Tuning a minibinder against a Novosphingobium oxidase family protein

The target is a pyridoxamine 5'-phosphate oxidase family protein from Novosphingobium sp.: MKPEIRDAFWQALARSPIVMLRLAGAGERTEHALANPMTAQIDSNAAGCVWFFMSRDSALAAGGPAQADFSATGHDVFAVLEGELVEEVDPAVFDRFFTEEVAAWFVGDKASDEALLMRFDIANAEVWMKDLWVSGLLRCLTGQAQQKGDHDSGPIS

The starting binder has two helices and 69 residues: SDDSEELKKILKILEKILDIFQKILKGLFKEIKENGDDPELIKIFGKLFDKKMKVNDIAYDVYMKLASN

Computed backbone of the complex, before any changes:
Amino acid sequence: MKPEIRDAFWQALARSPIVMLRLAGAGERTEHALANPMTAQIDSNAAGCVWFFMSRDSALAAGGPAQADFSATGHDVFAVLEGELVEEVDPAVFDRFFTEEVAAWFVGDKASDEALLMRFDIANAEVWMKDLWVSGLLRCLTGQAQQKGDHDSGPIS
Amino acid sequence: SDDSEELKKILKILEKILDIFQKILKGLFKEIKENGDDPELIKIFGKLFDKKMKVNDIAYDVYMKLASN
């Protein structure tokens, strides 16, 4: 993936980290695993994945092949991410993301026991970009002929 | 005026529609988290999110037509 499209995606996600997350590839048995709005946790040093906190009784907790759909608040970037959802087992990673704000999503005295951290390992990303943050400076270049334009797919890292 | 001016007007309308979707989705997300992930609110959110994605795609096509001129 072109570096400028990749960087635009990560910047847009960081500003508004809500995605629609769903398990993929399973027939009727995943119907009750409806797409859920999830808040992505992001580590700039780990550009191949994002993380999601969820309840252990979430249908998404089953893991496996998954899709995350993203639409930026500025409408300049949208994306479809495909990958695999797996439990994050490293307690240091859990503790890094488990802030008081996140803890408030989970009820009771055992919030850390109720919260499950899942890692979404991104295998492919299709990203459309209207180039608006760059084209906030470069809008005058929108008349340039680009056959492929501001659309790319591939590994996100 | 030319076709390029009409496309610019269409794009501005689509961006306003996207703004409206985003404001509604932001408010719905807050309600979902405040109401224990209410399944009816999640269903409504998902339908609106999918519509926003479709309007994003249309706006992208209009943008690309303008960029190719």
């Amino acid at each position: 993936m072109k570096p400028e499209i990749r960087d635009a995606f990560w910047q847009a996600l960081a500003r508004s980290p809500i995605v629609m997350l769903r398990l993929a590839g399973a027939g009727e048995r995943t119907e009750h695993a409806l797409a859920n709005p999830m808040t992505a946790q992001i580590d700039s040093n780990a550009a191949g994945c994002v993380w999601f906190f969820m309840s252990r009784d979430s249908a998404l907790a089953a893991g496996g092949p998954a899709q995350a759909d993203f639409s930026a608040t500025g409408h300049d970037v949208f994306a479809v991410l495909e990958g695999e959802l797996v439990e994050e087992v490293d307690p240091a990673v859990f503790d890094r993301f488990f802030t008081e704000e996140v803890a408030a999503w989970f009820v009771g005295d055992k919030a850390s026991d109720e919260a499950l951290l899942m890692r979404f390992d991104i295998a492919n990303a299709e990203v459309w970009m209207k180039d608006l943050w760059v084209s906030g400076l470069l809008r005058c270049l929108t008349g340039q002929a680009q056959q492929k334009g501001d659309h790319d797919s591939g590994p996100i890292s | 005026s030319d076709d390029s001016e009409e496309l610019k007007k269409i794009l501005k309308i689509l961006e306003k529609i996207l703004d409206i979707f985003q404001k509604i989705l932001k408010g719905l997300f807050k309600e979902i988290k405040e109401n224990g992930d209410d399944p009816e609110l999640i269903k409504i959110f998902g339908k609106l999110f999918d519509k926003k994605m479709k309007v994003n795609d249309i706006a992208y096509d209009v943008y690309m037509k303008l960029a190719s001129n």

The site lies largely on the target's strands, running from Ile18, Met20 and Pro37 past Asp69 and Ser71 to Phe78 and Trp128. Target loops carrying His75 and Lys130 border it. All structures and binding outcomes here are computed, not measured. Each round alters the incumbent, the best design so far.

Round 1. Q: The binder's Glu15 forms a salt bridge with target Lys130. Does alanine in its place leave binding intact? A: No, it severely impairs predicted binding. The binder cannot be placed reliably, so there are no new contacts to read. Alanine may simply be too short to reach the target from here.

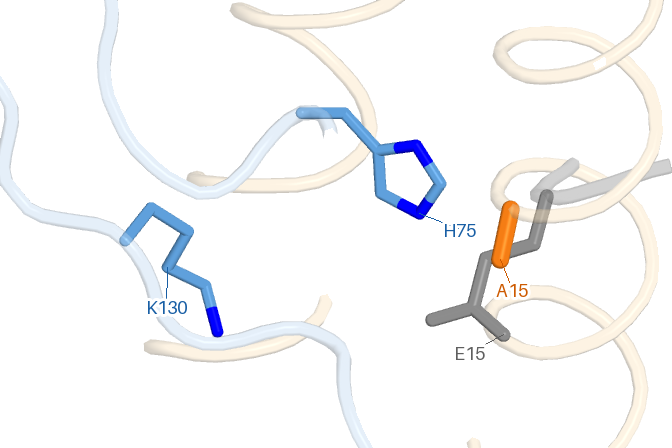
Alanine in place of Glu15, with the old side chain gray, the new one orange, and target His75 and Lys130 blue. Dashes in these pictures mark polar contacts in a single prediction; the description keeps to bonds found in a majority of the models.

Round 2. Q: The binder's Ile32 grazes target Pro37, while its Asn56 hydrogen-bonds to target Ser71 and rests on Phe78. True or false: valine in place of Ile32 and alanine in place of Asn56 would cost some binding. A: True, predicted binding falls. The binder shifts, Val32 has no lasting contact, and Gln22 leaves target His75. Ala56 still meets target Phe78 but cannot bond to Ser71, a plausible cost, though the two changes are not separated.

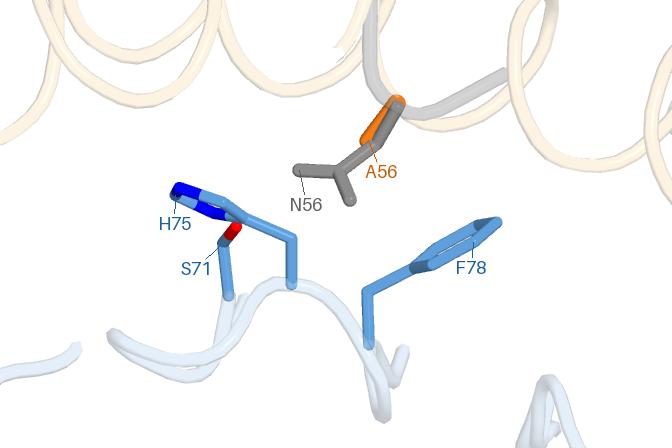
Alanine in place of Asn56, with target Ser71, His75 and Phe78.

Round 3. Q: The binder's Phe45 lies against target Met20 and Pro37. Does leucine in its place make the association less stable? A: Yes, the modelled association becomes far less stable. No dependable bound arrangement emerges. Leucine is also hydrophobic, which suggests that this patch needs the breadth of an aromatic ring.

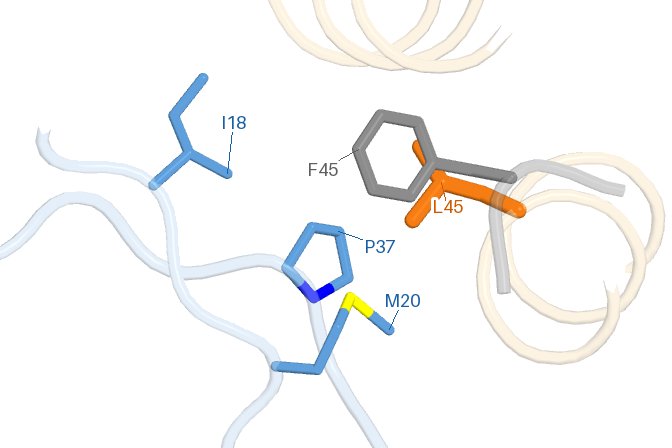
Leucine in place of Phe45, with target Ile18, Met20 and Pro37.

Round 4. Q: The binder's Asn56 bonds to target Ser71 and touches Phe78. True or false: aspartate in its place strengthens binding. A: True, predicted binding improves greatly, and Asp56 is carried forward. It keeps both contacts. Binder Lys52 gains a bond to the backbone of target Ser71, and binder Tyr60 meets target Lys130. Meanwhile, the binder loses its Glu15 salt bridge, along with Asp19's side-chain bond and Gln22's contact to target His75. A carboxylate may accept the serine's hydrogen bond more strongly than an amide does.

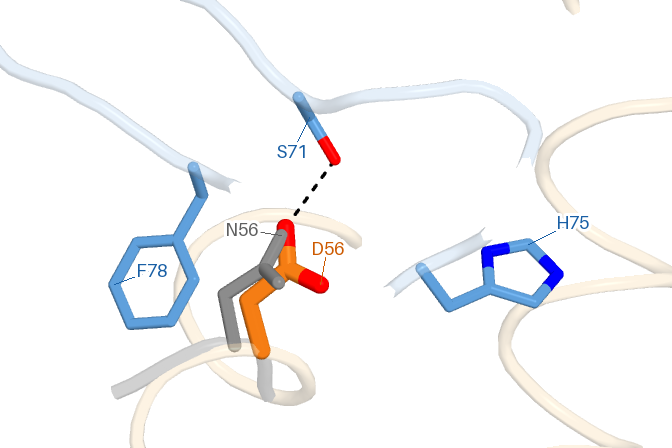
Aspartate in place of Asn56, with target Ser71, His75 and Phe78.

Round 5. Q: The binder's Gly46 only brushes target Met20. Does asparagine in its place bring stronger binding than the incumbent's? A: No, predicted binding about matches it, and glycine stays. Asn46 leans on target Met20 and bonds to the backbone of Ala35, while binder Lys43 reaches target His32. Stripping water from a polar amide may cost what these contacts earn.

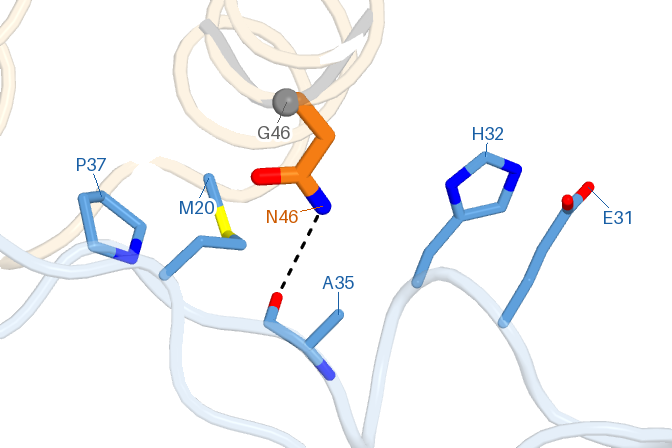
Asparagine in place of Gly46, with target Met20, His32 and Ala35.

Round 6. Q: The binder's Leu18 rests on target His75, and its Asp57 just reaches target Phe78. Do valine in place of Leu18 and leucine in place of Asp57 leave binding intact? A: No, computed binding suffers badly. Val18 still touches the histidine, and Leu57 covers target Phe78 and Trp128. However, binder Asp19 and Lys52 lose backbone hydrogen bonds with target His75 and Ser71, and binder Tyr60 leaves target Lys130. These losses may outweigh the added packing, and either change could be responsible.

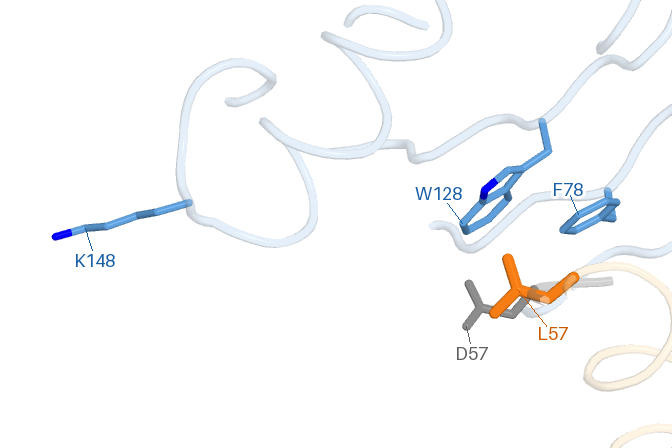
Leucine in place of Asp57, with target Phe78, Trp128 and Lys148.

Round 7. Q: The binder's Phe49 spans target Met20, Asp69, Phe70 and Ser71. True or false: valine in its place would cost some binding. A: True, and the predicted loss is large. Val49 reaches only target Met20, and binder Lys52 loses its bond to the target's Ser71 backbone. Binder Glu15 and Asp19 regain their earlier polar contacts, but these apparently cannot replace a ring lying across the strands.

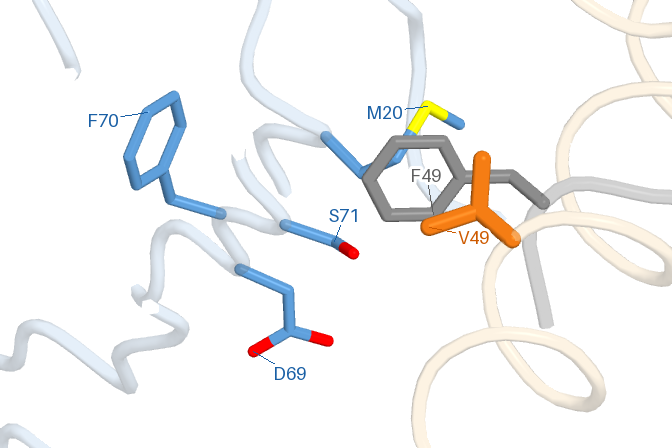
Valine in place of Phe49, with target Met20, Asp69, Phe70 and Ser71.

Round 8. Q: The binder's Ser68 makes no consistent contact with the target. Does histidine in its place make the association less stable? A: No, predicted stability is about the same, and the incumbent stands. His68 finds no regular partner either, so this end of the helix probably contributes little.

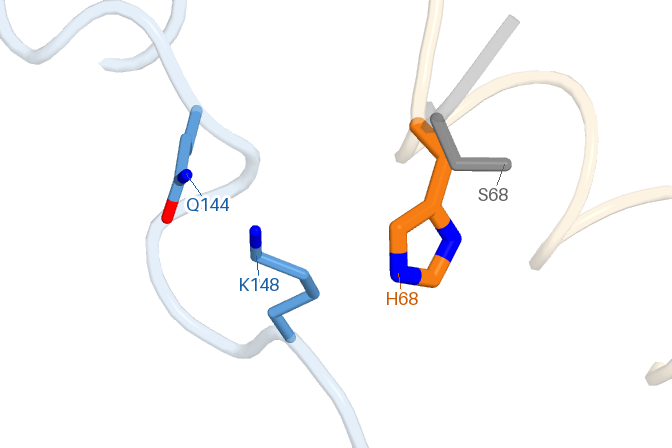
Histidine in place of Ser68, with target Gln144 and Lys148.

Round 9. Q: The binder's Met53 sits against target Ser71 and Phe78. True or false: phenylalanine in its place strengthens binding. A: False; predicted binding is essentially unchanged, so methionine stays. The ring meets target Asp69, Phe78 and Val80. The binder gains contacts with target His75 and Trp105 but sheds others with Ser71 and Lys130. This looks like an even trade between two large hydrophobic side chains.

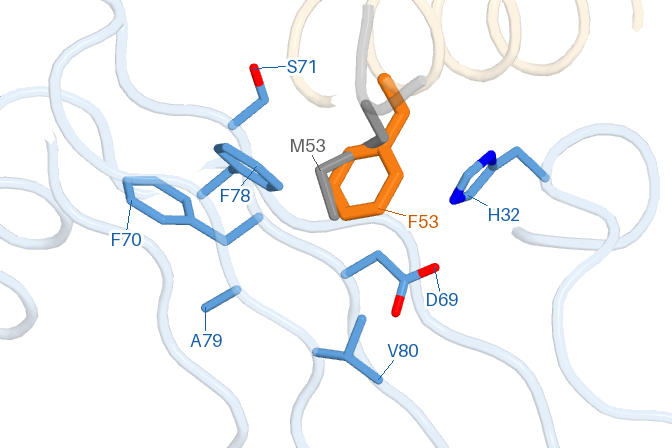
Phenylalanine in place of Met53, with target Asp69, Ser71, Phe78 and Val80.

Round 10. Q: The binder's Lys52 lies along target Ser71, bonding to its side chain and to the backbone there and at Ala72. Does glutamate in place of Lys52 bring stronger binding? A: No, modelled binding is level with the incumbent's, and lysine stays. Glu52 scarcely reaches the serine. Binder Ile42 picks up target Asn36, and binder Tyr60 trades target Lys130 for Asp150. The lysine's hydrogen bonds may be worth little more than bonds to water.

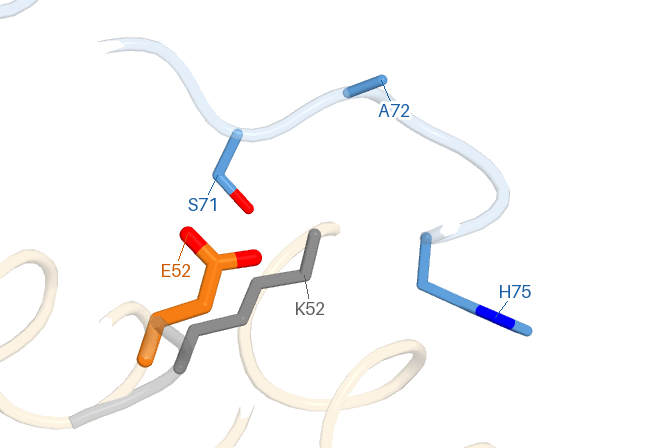
Glutamate in place of Lys52, with target Ser71, Ala72 and His75.

Round 11. Q: The binder's Gln22 touches target Thr73, and its Met53 covers target Ser71 and Phe78. Do histidine in place of Gln22 and alanine in place of Met53 leave binding intact? A: No, predicted binding drops sharply. The complex is too uncertain for contacts to be assigned. Alanine may leave a hollow in the interface, but the histidine could also be at fault.

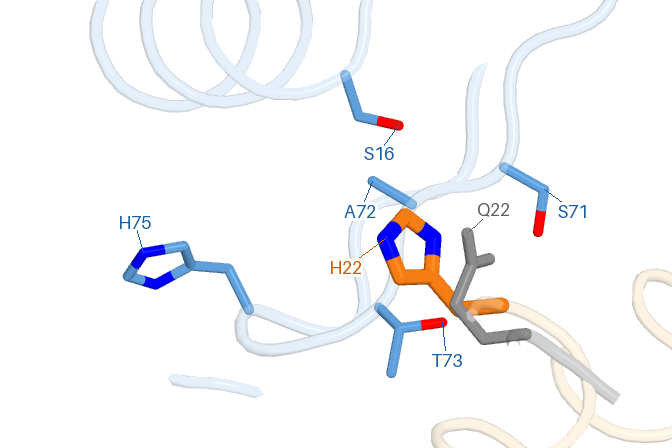
Histidine in place of Gln22, with target Thr73 and His75.

Round 12. Q: The binder's Asp56 bonds to target Ser71 and rests against Phe78. True or false: proline in its place would cost some binding. A: True, computed binding is far weaker. Pro56 keeps the Phe78 contact but loses the hydrogen bond. The binder shifts, and its Tyr60 comes off target Phe78 and Trp128. Proline has no polar side chain and probably also distorts the helix.

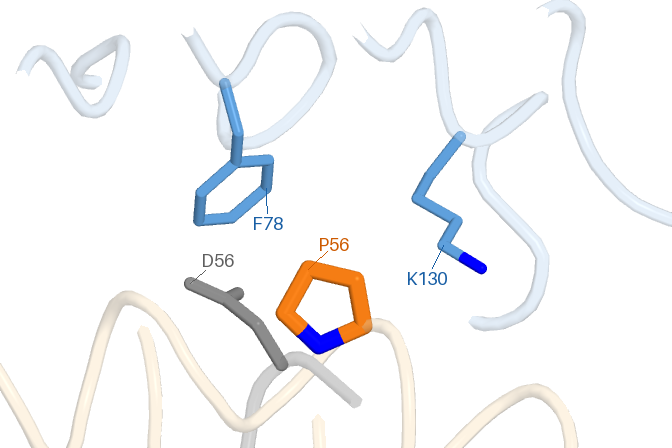
Proline in place of Asp56, with the old binder laid onto the new pose beside target Phe78 and Lys130.

Round 13. Q: The binder's Phe29 lies on target Ile18 and Pro37, and its Gly46 skims target Met20. Do tryptophan in place of Phe29 and threonine in place of Gly46 make the association less stable? A: No, predicted stability holds about steady, and neither is kept. Trp29 has the same partners and Thr46 settles against target Met20, while binder Lys52 loses a backbone bond. There seems to be room for extra bulk here, with little reward.

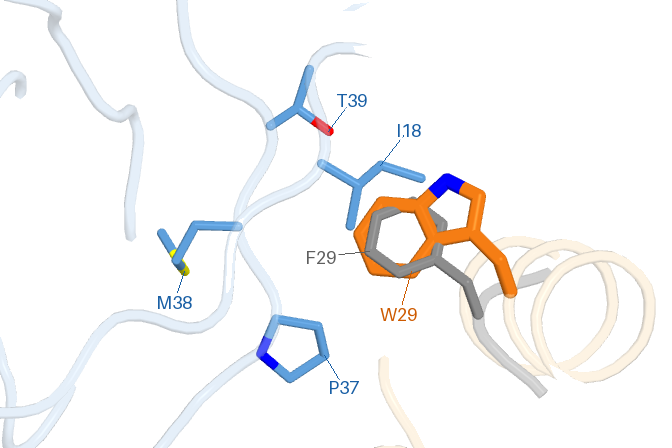
Tryptophan in place of Phe29, with target Ile18, Pro37, Met38 and Thr39.

Round 14. Q: The binder's Lys8 has no regular target partner, and its Gln22 touches target Thr73. True or false: valine in place of Lys8 and glutamate in place of Gln22 strengthen binding. A: True, predicted binding improves, and both join the incumbent. Val8 merely grazes target Leu137. Glu22 keeps its contact and adds packing and a hydrogen bond with target His75, to which binder Asp19 also regains a bond. Binder Ile42 reaches target Asn36, while binder Lys52 loses most of its contacts. Acidic groups around the histidine are a plausible explanation, but neither change is tested alone.

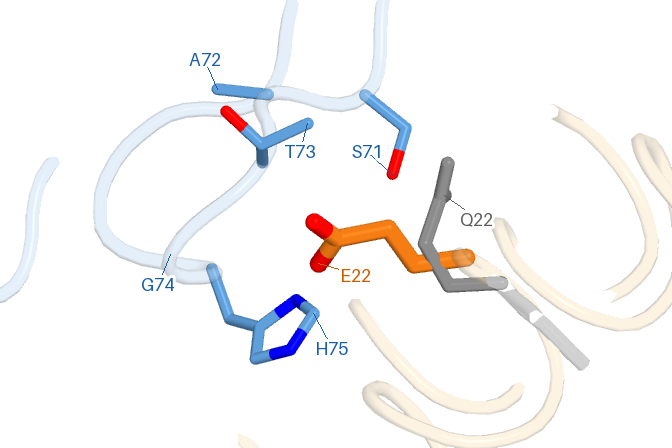
Glutamate in place of Gln22, with target Thr73, Gly74 and His75.

Round 15. Q: The binder's Glu15 now rests on target Leu132, and its Ala67 on target Gln147. Do isoleucine in place of Glu15 and lysine in place of Ala67 bring stronger binding? A: No, binding is predicted to match the incumbent's, and neither is adopted. Ile15 keeps the leucine contact, hinting that size matters more than charge there. Lys67 touches target Ala145, bonds to the Gln146 backbone and forms a salt bridge with Asp150. Binder Asp56 also pairs with target Lys130. The contacts do not explain the lack of gain.

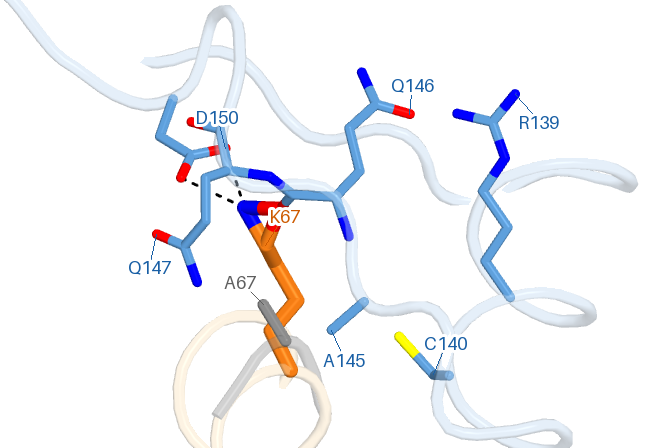
Lysine in place of Ala67, with target Ala145, Gln146, Gln147 and Asp150.

Round 16. Q: The binder's Phe45 still covers target Met20 and Pro37. Does tyrosine in its place leave binding intact? A: Yes, predicted binding is essentially untouched, and phenylalanine stays. Tyr45 covers the same pair. Set beside the leucine of round 3, this suggests that the ring matters and an added hydroxyl is tolerated.

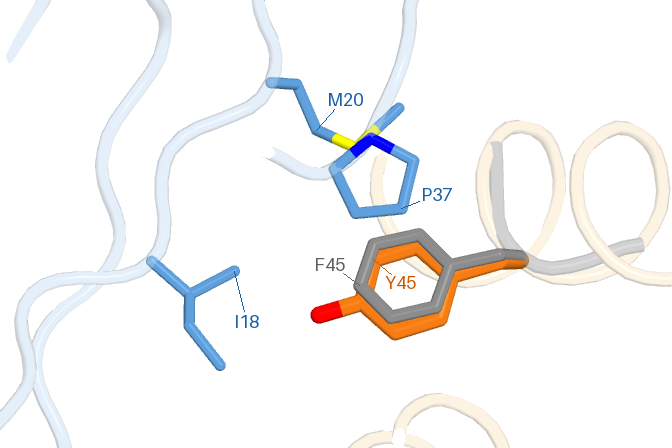
Tyrosine in place of Phe45, with target Ile18, Met20 and Pro37.

Round 17. Q: The binder's Glu22 lies against target Thr73 and His75 and bonds to the latter, while its Glu34 has no lasting contact. True or false: leucine in place of Glu22 and glycine in place of Glu34 would cost some binding. A: True, predicted binding falls steeply. Leu22 keeps the packing but loses the hydrogen bond, although binder Lys52 now bonds to that histidine. Gly34 has no partner either. The missing carboxylate, a helix loosened by glycine, or both could account for the fall.

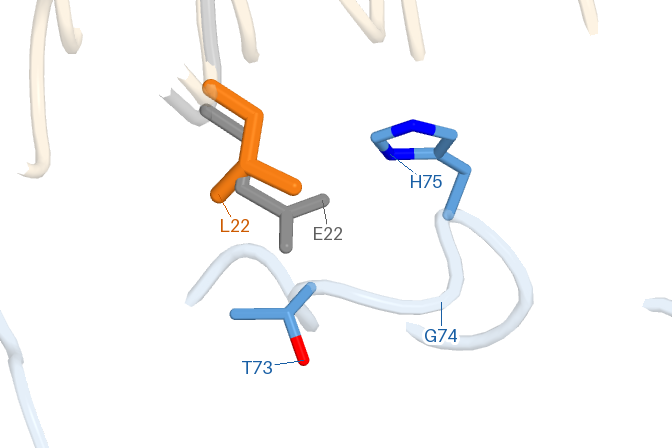
Leucine in place of Glu22, with target Thr73, Gly74 and His75.

The best design overall is the incumbent from round 14, with valine in place of Lys8, glutamate in place of Gln22 and aspartate in place of Asn56. It is predicted to bind far better than the starting binder, and its interface is modelled with confidence.

Final sequence: SDDSEELVKILKILEKILDIFEKILKGLFKEIKENGDDPELIKIFGKLFDKKMKVDDIAYDVYMKLASN

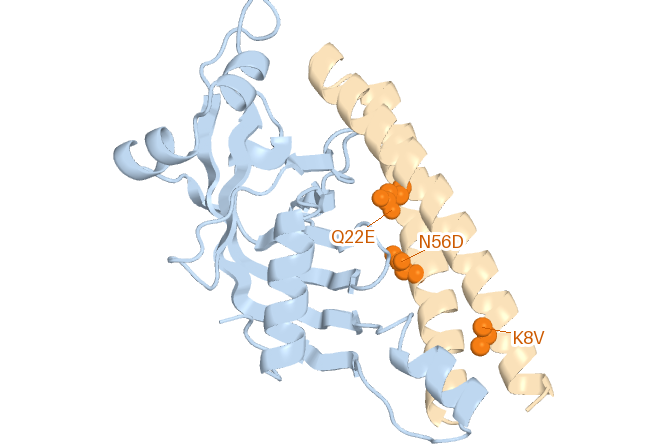
The whole final complex, with the target pale blue, the binder pale orange, and the side chains that differ from the start as orange spheres.

What does this target want from a binder? The predictions favor aromatic rings over its strands: phenylalanine or tyrosine at binder position 45, against target Met20 and Pro37, and phenylalanine at 49, spanning target Met20 and Asp69 through Ser71. Binder position 29 accommodates phenylalanine or tryptophan, and 53 methionine or phenylalanine. Binder Tyr60 extends the packing over target Phe78 and Trp128, though it is never varied.

Beside this core, the predictions favor acidic hydrogen-bond acceptors. The clearest case is aspartate at binder position 56, facing target Ser71. Glutamate at 22, which joins binder Asp19 at target His75, also looks favorable, although that evidence comes only from paired changes.

They disfavor smaller aliphatic side chains at binder positions 45 and 49, alanine at 15 and proline at 56. Alanine at 53 or 56, valine at 18, leucine at 57, histidine or leucine at 22 and glycine at 34 are suspect, each having appeared in a losing pair. Extra contacts from positions 46 and 67 bring no predicted gain, so preserving the rings and their acidic neighbors comes first.